Scientist: The target is a pyocin activator PrtN family protein from Pseudomonas oryzihabitans.

Target sequence: MNTLDQLRRAFDTPTPTITQVREKFFPNLQTDKYLLRLIRAGKVQLKADKLWDSPKSPYVVHLTDLAAFLDARAGQHQAPTAAAPDAAA

Starting nanobody, numbered sequentially along the chain: QVQLVETGGGLVQPGGSLKLSCAASGSISNVFGMGWYRQAPGKQRELVATMYAGGIIFSEDSVKGRFTISRDNAKNTVYLQMNSLKPEDTAVYYCNADILSDGLRRYWGQGTQVTVSS

This is the structural model for those sequences.
């Protein structure tokens, strides 16, 4: 079962809120604001977006972007790939 | 600050089984993922299996159906049950933990040798 299929089983929507993502993947982080700050700073390389341009739109994470993030964590840190210089960091 | 200790490696005959364990200790806040990579002599390190928070599992195709990853979150411990071992599984197996502090940071164990030979 690929990453995206596993995520579709874990969430009931293609666009879980940042709250839903935080509670499942970062449960020791106490606020959405802190997770969003880490994302904006590039310290968590995950994409969070608003679905539309409104102050009332929540931040969401598209499951395709979450899958890409997890795939990159698994593959980017494989020591065997010489073409992945970020794996050394 | 974070130490990973692998156990369970050894010498085994083809078709045999081993169970690897890796316990993380030290200043551990949010364990995002734990898993296993391996490196055979003269080869690059490759993913074997990893389990992220939320229950998402990655397994390399060559080990699917033979290796099973599991995790005890209370002990910050990851396990790899290796069945039907083949000579091509011979490698140093490294534990990896992906831990969130000021950002996501990877920690590596020193490795445990698995040798599959007659």

Colleague: All structures and outcomes here are model predictions, untested by experiment.

Scientist: What happens with I57M in the binder's CDR2, where I57 makes a backbone hydrogen bond to target Q6?

Colleague: Predicted binding is unchanged, so the starting design remains the template. Methionine keeps that bond, which probably depends little on the side chain.

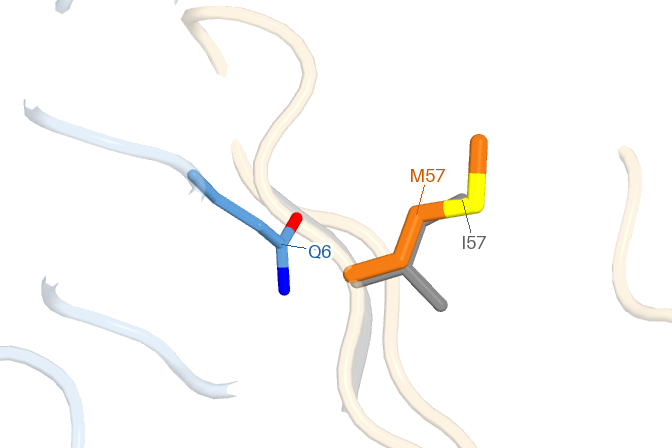
I57M beside target Q6, with the old side chain gray, the new one orange and target residues blue. Dashes in these pictures mark polar contacts in a single prediction; the text goes by what most predictions agree on, which may be fewer bonds.

Scientist: In CDR1, F32 lies against target F25, F26, F69 and L70. What about F32W?

Colleague: It is expected to hurt, and is dropped. Tryptophan hydrogen-bonds to the F25 backbone and still meets the other residues, but binder N30 loses target F26 and binder L100 loses target L38. The larger ring may crowd its neighbors.

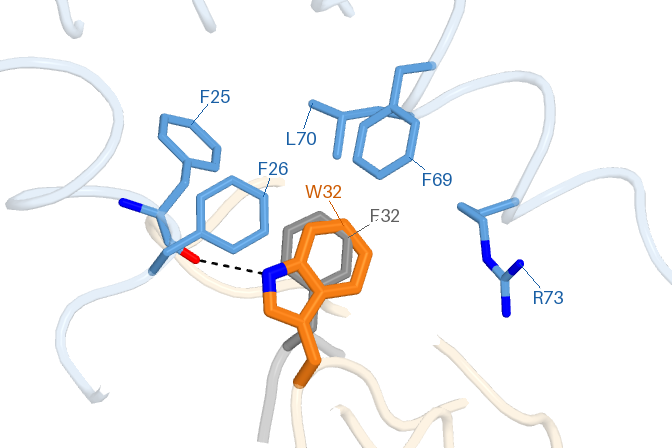
F32W with target F25, F26, F69, L70 and R73.

Scientist: R106 in CDR3 hydrogen-bonds to the backbone of target R73, though both are positively charged. How does R106L fare?

Colleague: Computed binding holds steady, and arginine stays. Leucine rests against target Q76. Relief from repulsion may offset the lost hydrogen bond.

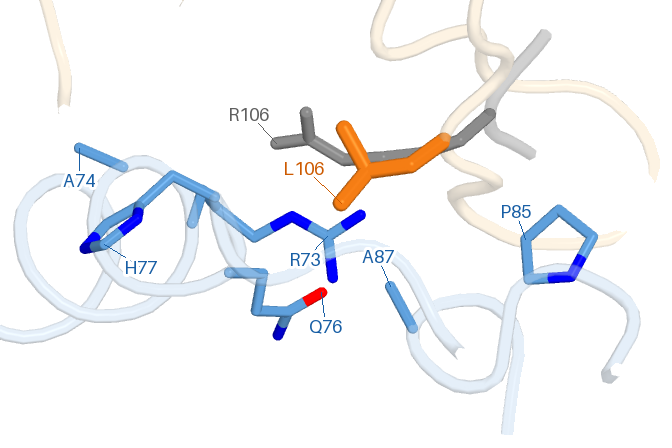
R106L with target R73, A74, Q76 and H77.

Scientist: And F58L? That CDR2 ring covers target T3, L70, D71 and A74.

Colleague: Predicted affinity is higher, making this the new template. Leucine touches only T3 and D71, while binder Y52 gains a hydrogen bond to the L70 backbone. A smaller side chain may let the loop settle better against that helix.

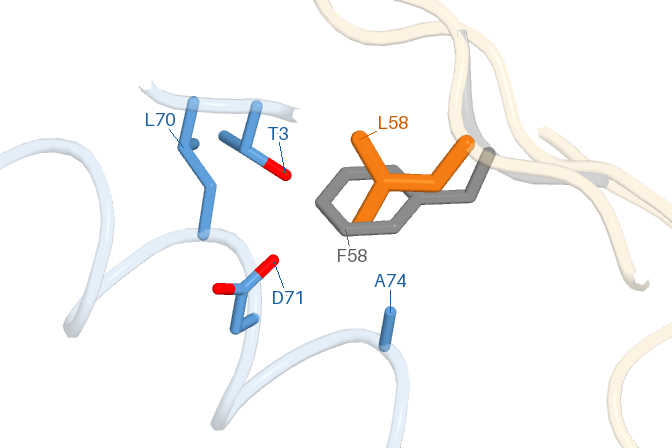
F58L with target T3, L70, D71 and A74.

Scientist: D102 in CDR3 forms a salt bridge with target K43. What does D102S do?

Colleague: Predicted binding stays level, and the template stands. Serine only grazes target Y34, L38 and K43. The bridge seems to add little, perhaps because water competes for both charges.

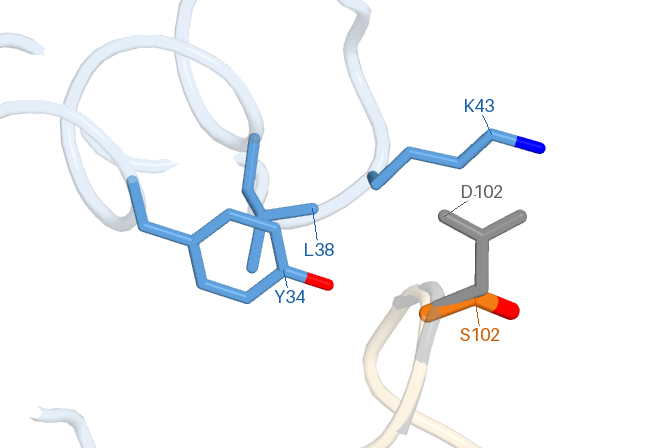
D102S with target Y34, L38 and K43.

Scientist: Take F32K/Y52R/L58I. F32 sits among the target's phenylalanines, Y52 contacts target F25 and L70 and bonds to the L70 and A74 backbones, and L58 meets target T3 and D71.

Colleague: Computed binding goes down sharply, so the variant is discarded. No reliable binding arrangement emerges. Placing positive charges on a hydrophobic surface near target R73 is a plausible cause, though the mutations cannot be separated.

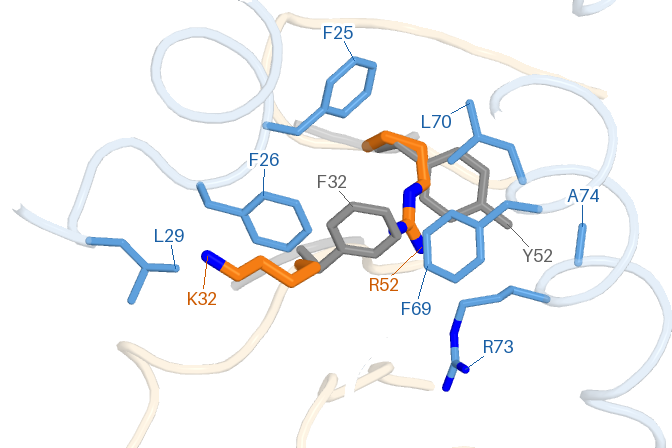
Y52R and F32K laid onto the earlier pose, with target F25, F26, F69, L70 and R73.

Scientist: What about D98G/S101H/D102L in CDR3? D98 pairs with target R73, S101 brushes target Y34, and D102 pairs with target K43.

Colleague: Predicted binding is reduced, and the template is kept. G98 and H101 find no lasting partner, and L102 only skims target L38 and K43. The binder shifts, and its Y52 loses its hydrogen bonds. Since D102S was tolerated, losing the D98 bridge is a reasonable suspect, but an unproven one.

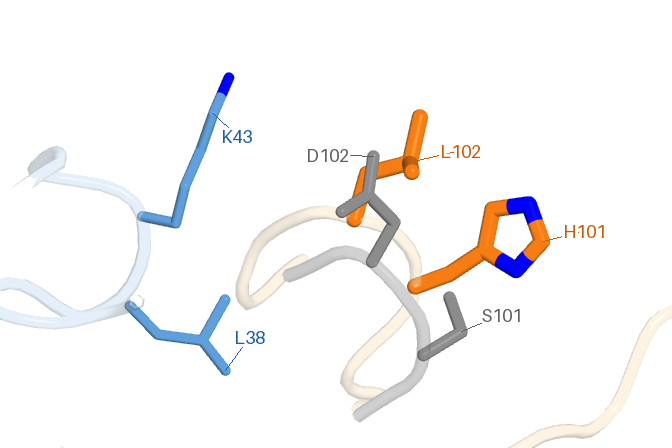
D102L and S101H with target L38 and K43.

Scientist: Consider N30L/Y52D/R106L. In CDR1, N30 hydrogen-bonds to the backbone of target N28. Y52 spans target F25, L70 and A74, and R106 is near target R73.

Colleague: This variant is far inferior by the score and is set aside. The binder moves, leaving both leucines without stable contacts and D52 hardly reaching F25. R106L alone was neutral earlier, which points toward the other mutations. Aspartate probably replaces a ring poorly on this nonpolar surface.

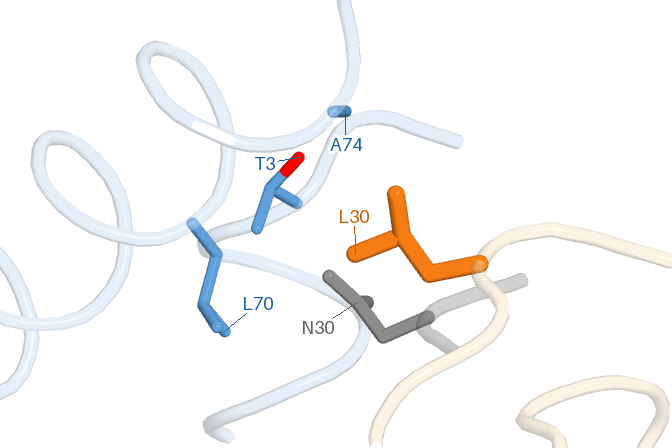
N30L, with the old binder laid onto the new pose and target T3, L70 and A74 drawn.

Scientist: How about A53N/R105E/R106Q? A53 in CDR2 touches target F25. In CDR3, R105 grazes target A87 and A88, and R106 sits by the like charge of target R73.

Colleague: Together they are expected to help, and all enter the template. N53 keeps the F25 contact and adds a hydrogen bond to its backbone. Q106 bonds to the R73 backbone without repulsion, and E105 lightly touches R73. Both the added bonds and a less positive loop could contribute.

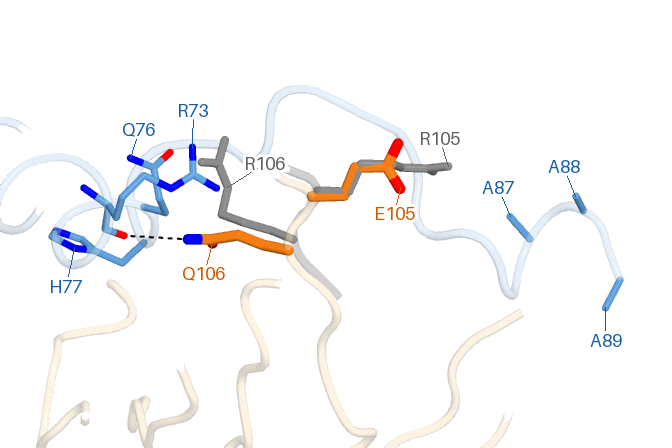
R106Q and R105E with target R73, Q76, A87 and A88.

Scientist: Y107 in CDR3 has no persistent target contact. Does Y107N matter?

Colleague: Predicted affinity is about the same, and tyrosine stays. Asparagine finds no partner either, suggesting this position lies outside the interface.

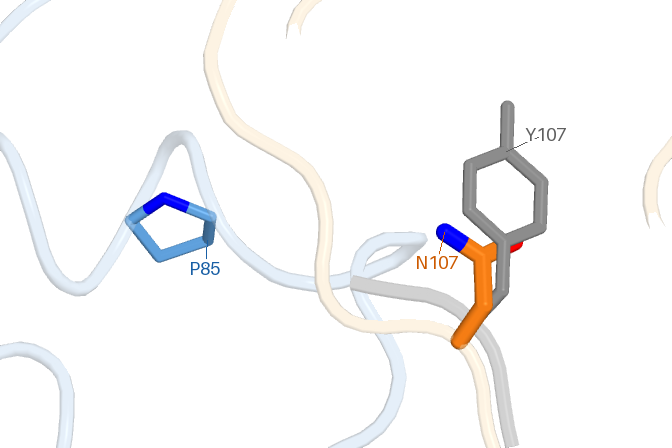
Y107N with target P85.

Scientist: I56 in CDR2 nestles among target Q6, L7, F25 and L70. What happens with I56F?

Colleague: Computed binding drops steeply, so isoleucine is retained. The ring reaches target A10 but loses L70, and binder Y52 gives up its hydrogen bonds and its contact with target R73. Despite new contacts near target K24 and P27, the extra bulk seems to pry CDR2 away from the L70 helix.

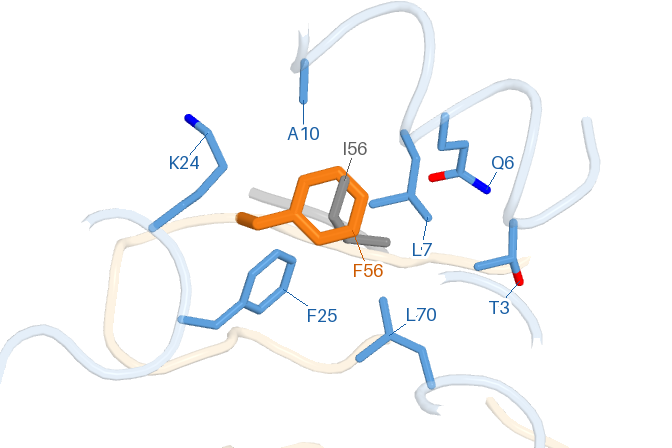
I56F with target Q6, L7, A10, F25 and L70.

Scientist: What of F32I/Y52F/L58I? F32 contacts target F25, F26, F69 and L70. Y52 lies on target L70 and R73 and bonds to the L70 and A74 backbones, while L58 touches target T3 and D71.

Colleague: Predicted binding is improved, and this becomes the template. I32 keeps F26 and F69, F52 covers L70, R73 and A74, and I58 meets L70, D71, A74 and Q76. Binder L100 and L104 also gain target V44. A closer nonpolar fit may outweigh the lost hydroxyl, though no single mutation can take the credit.

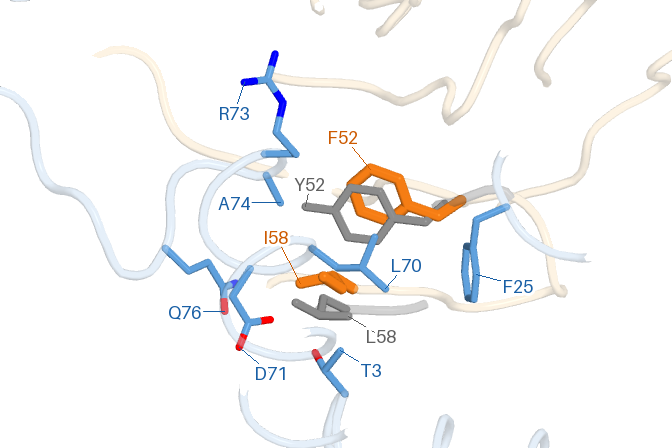
L58I and Y52F with target T3, L70, D71, R73, A74 and Q76.

Scientist: Now N53Y/G54D/Q106K. N53 bonds to the backbone of target F25, its CDR2 neighbor G54 brushes target K24, and Q106 bonds to the backbone of target R73.

Colleague: Predicted affinity is much lower, and none is adopted. D54 gains a salt bridge with K24, but Y53 trades F25 for target P27, and K106 keeps the backbone bond while restoring a like charge near R73. The binder shifts, and its F52 loses target A74. The new bridge apparently cannot make up for this.

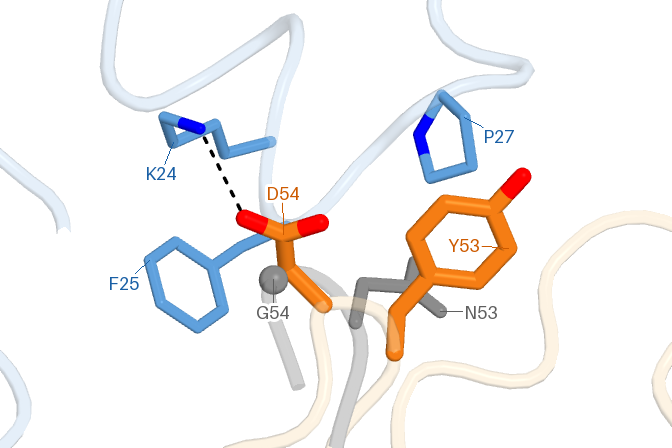
N53Y and G54D with target K24, F25 and P27.

Scientist: And I32V/F52Q/N53L? I32 touches target F26 and F69, F52 covers target L70, R73 and A74, and N53 bonds to target F25.

Colleague: Computed binding goes down, leaving the template in place. V32 loses F69, Q52 holds only F25 and L70, and L53 rests on F25 and P27 without the hydrogen bond. Binder L100 and L104 let go of target V44. The central hydrophobic surface is probably less well filled.

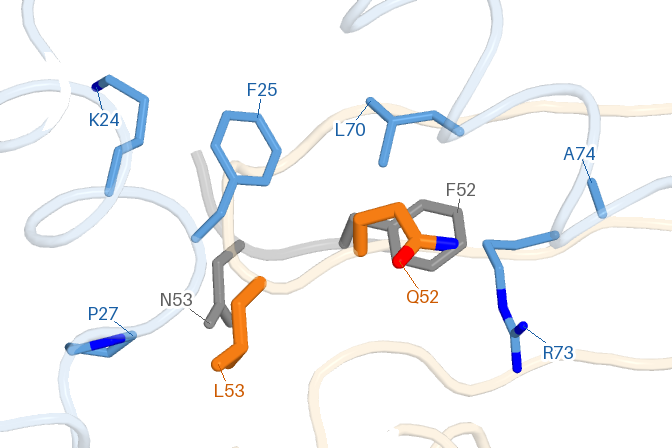
F52Q and N53L with target F25, P27, L70, R73 and A74.

Scientist: S59 in CDR2 makes no regular contact with the target. What does S59G do?

Colleague: It leaves predicted binding unchanged and is not carried forward. Glycine makes no steady contact either, and any added flexibility seems harmless.

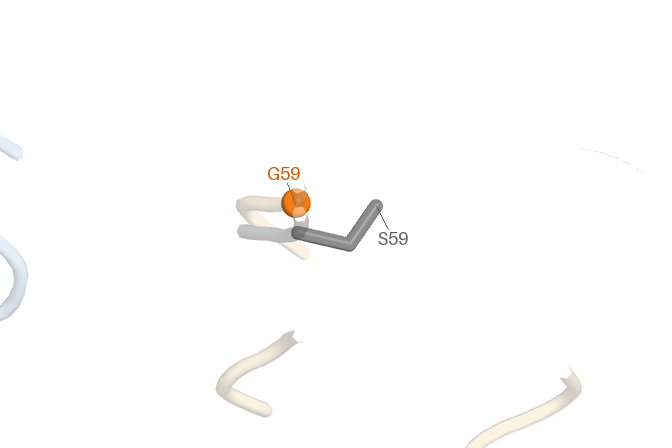
S59G, with no target residue close enough to draw.

Scientist: How does S29I/N53Q/L104R fare? S29 in CDR1 grazes target N28, and N53 bonds to target F25. L104 in CDR3 lies against target V44, F69 and R73, with a backbone-to-backbone hydrogen bond to target K43.

Colleague: It is inferior by the score, so the template holds. I29 still only grazes N28, Q53 touches F25 and P27 without the bond, and R104 loses its hold as the binder shifts. Arginine likely suits a nonpolar spot flanked by K43 and R73 poorly, although the change at 53 may also cost something.

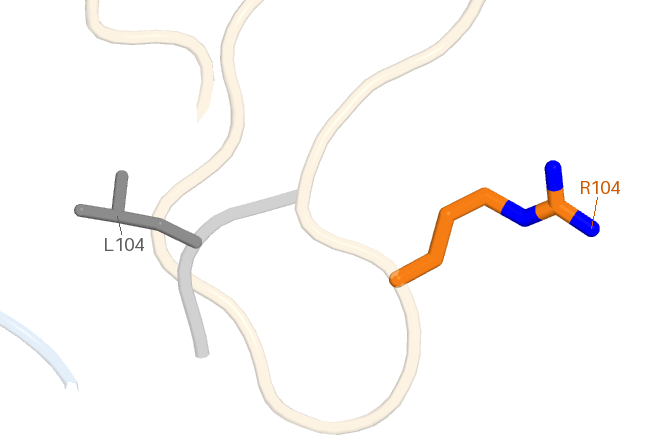
L104R, with the old binder laid onto the new pose and no target residue close enough to draw.

Scientist: Take I56Y/I57R/D98Y. I56 sits among target Q6, L7, F25 and L70, I57 makes its backbone bond to Q6, and D98 pairs with target R73.

Colleague: These are expected to hurt badly and are rejected. The binder has no trustworthy predicted placement. I56F suggests that a ring at 56 could explain much of this, and removing the R73 bridge may add to it.

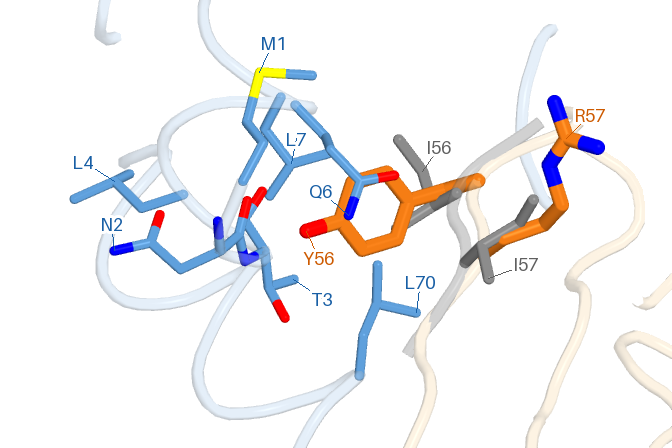
I56Y and I57R laid onto the earlier pose, with target T3, Q6, L7 and L70.

Scientist: On the current template, D102 still pairs with target K43. What does D102S do here?

Colleague: Computed binding again shows no real change, and aspartate stays. Serine just brushes target L38 and K43, so the bridge looks dispensable in both backgrounds.

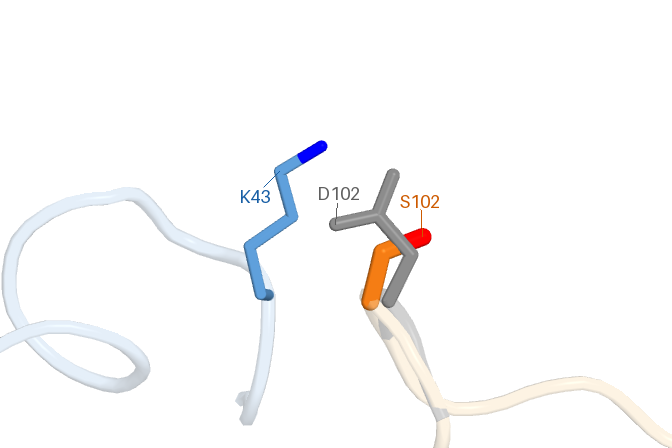
D102S with target K43.

Scientist: What about I32T/I56G/I57V? I32 meets target F26 and F69, I56 fills the space by target L7, F25 and L70, and I57 bonds to target Q6.

Colleague: Predicted binding is greatly reduced, and the template is unaltered. No dependable complex is predicted. Glycine removes a hydrophobic side chain and threonine makes another site more polar, which together probably weaken the core of the interface.

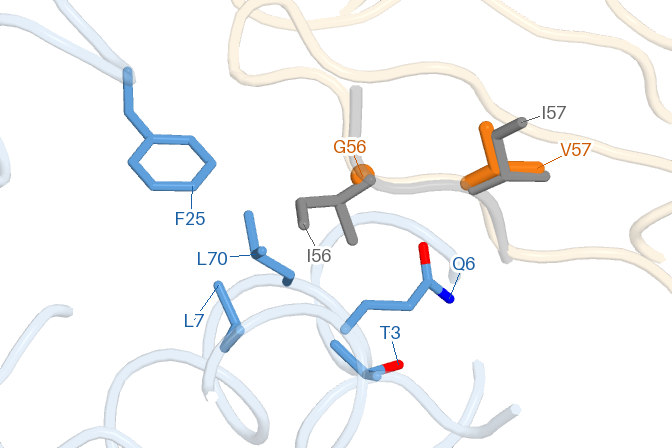
I56G and I57V laid onto the earlier pose, with target Q6, L7, F25 and L70.

Scientist: Which design is best overall?

Colleague: The one carrying F32I/Y52F/A53N/F58I/R105E/R106Q. Its predicted affinity is far higher than that of the start, and its interface is modelled with confidence.

Final sequence: QVQLVETGGGLVQPGGSLKLSCAASGSISNVIGMGWYRQAPGKQRELVATMFNGGIIISEDSVKGRFTISRDNAKNTVYLQMNSLKPEDTAVYYCNADILSDGLEQYWGQGTQVTVSS

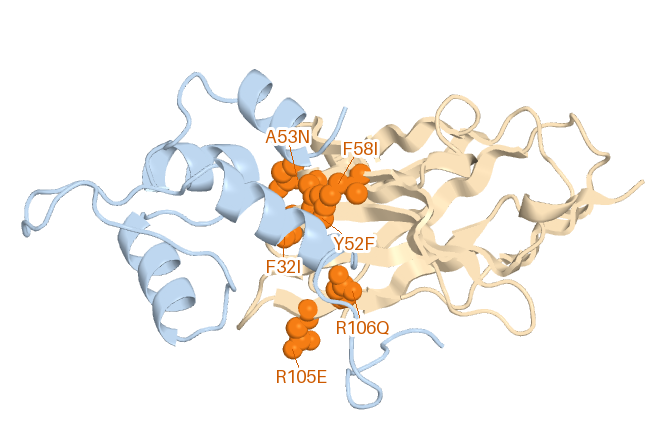
The whole final complex, with the target pale blue, the binder pale orange and side chains that differ from the start as orange spheres.

Scientist: So what does this target want from a binder?

Colleague: The predictions favor well-fitted hydrophobic side chains over target L7, F25, F26, V44, F69, L70 and A74. On the binder, that means isoleucine at 56, a medium aliphatic residue at 58, isoleucine at 32 together with phenylalanine at 52, and leucines at 100 and 104.

Around that core, they favor binder N53 bonding to the target's F25 backbone, with D98 and a neutral Q106 facing target R73, though the evidence for these comes from combined mutations. Binder positions 57, 59, 102 and 107 tolerate the single changes tried.

They argue against a ring at 56 or tryptophan at 32. Less directly, they disfavor stripping the side chain from 56, putting polar or charged residues at 32, 52 or 104, and adding positive charge near target R73.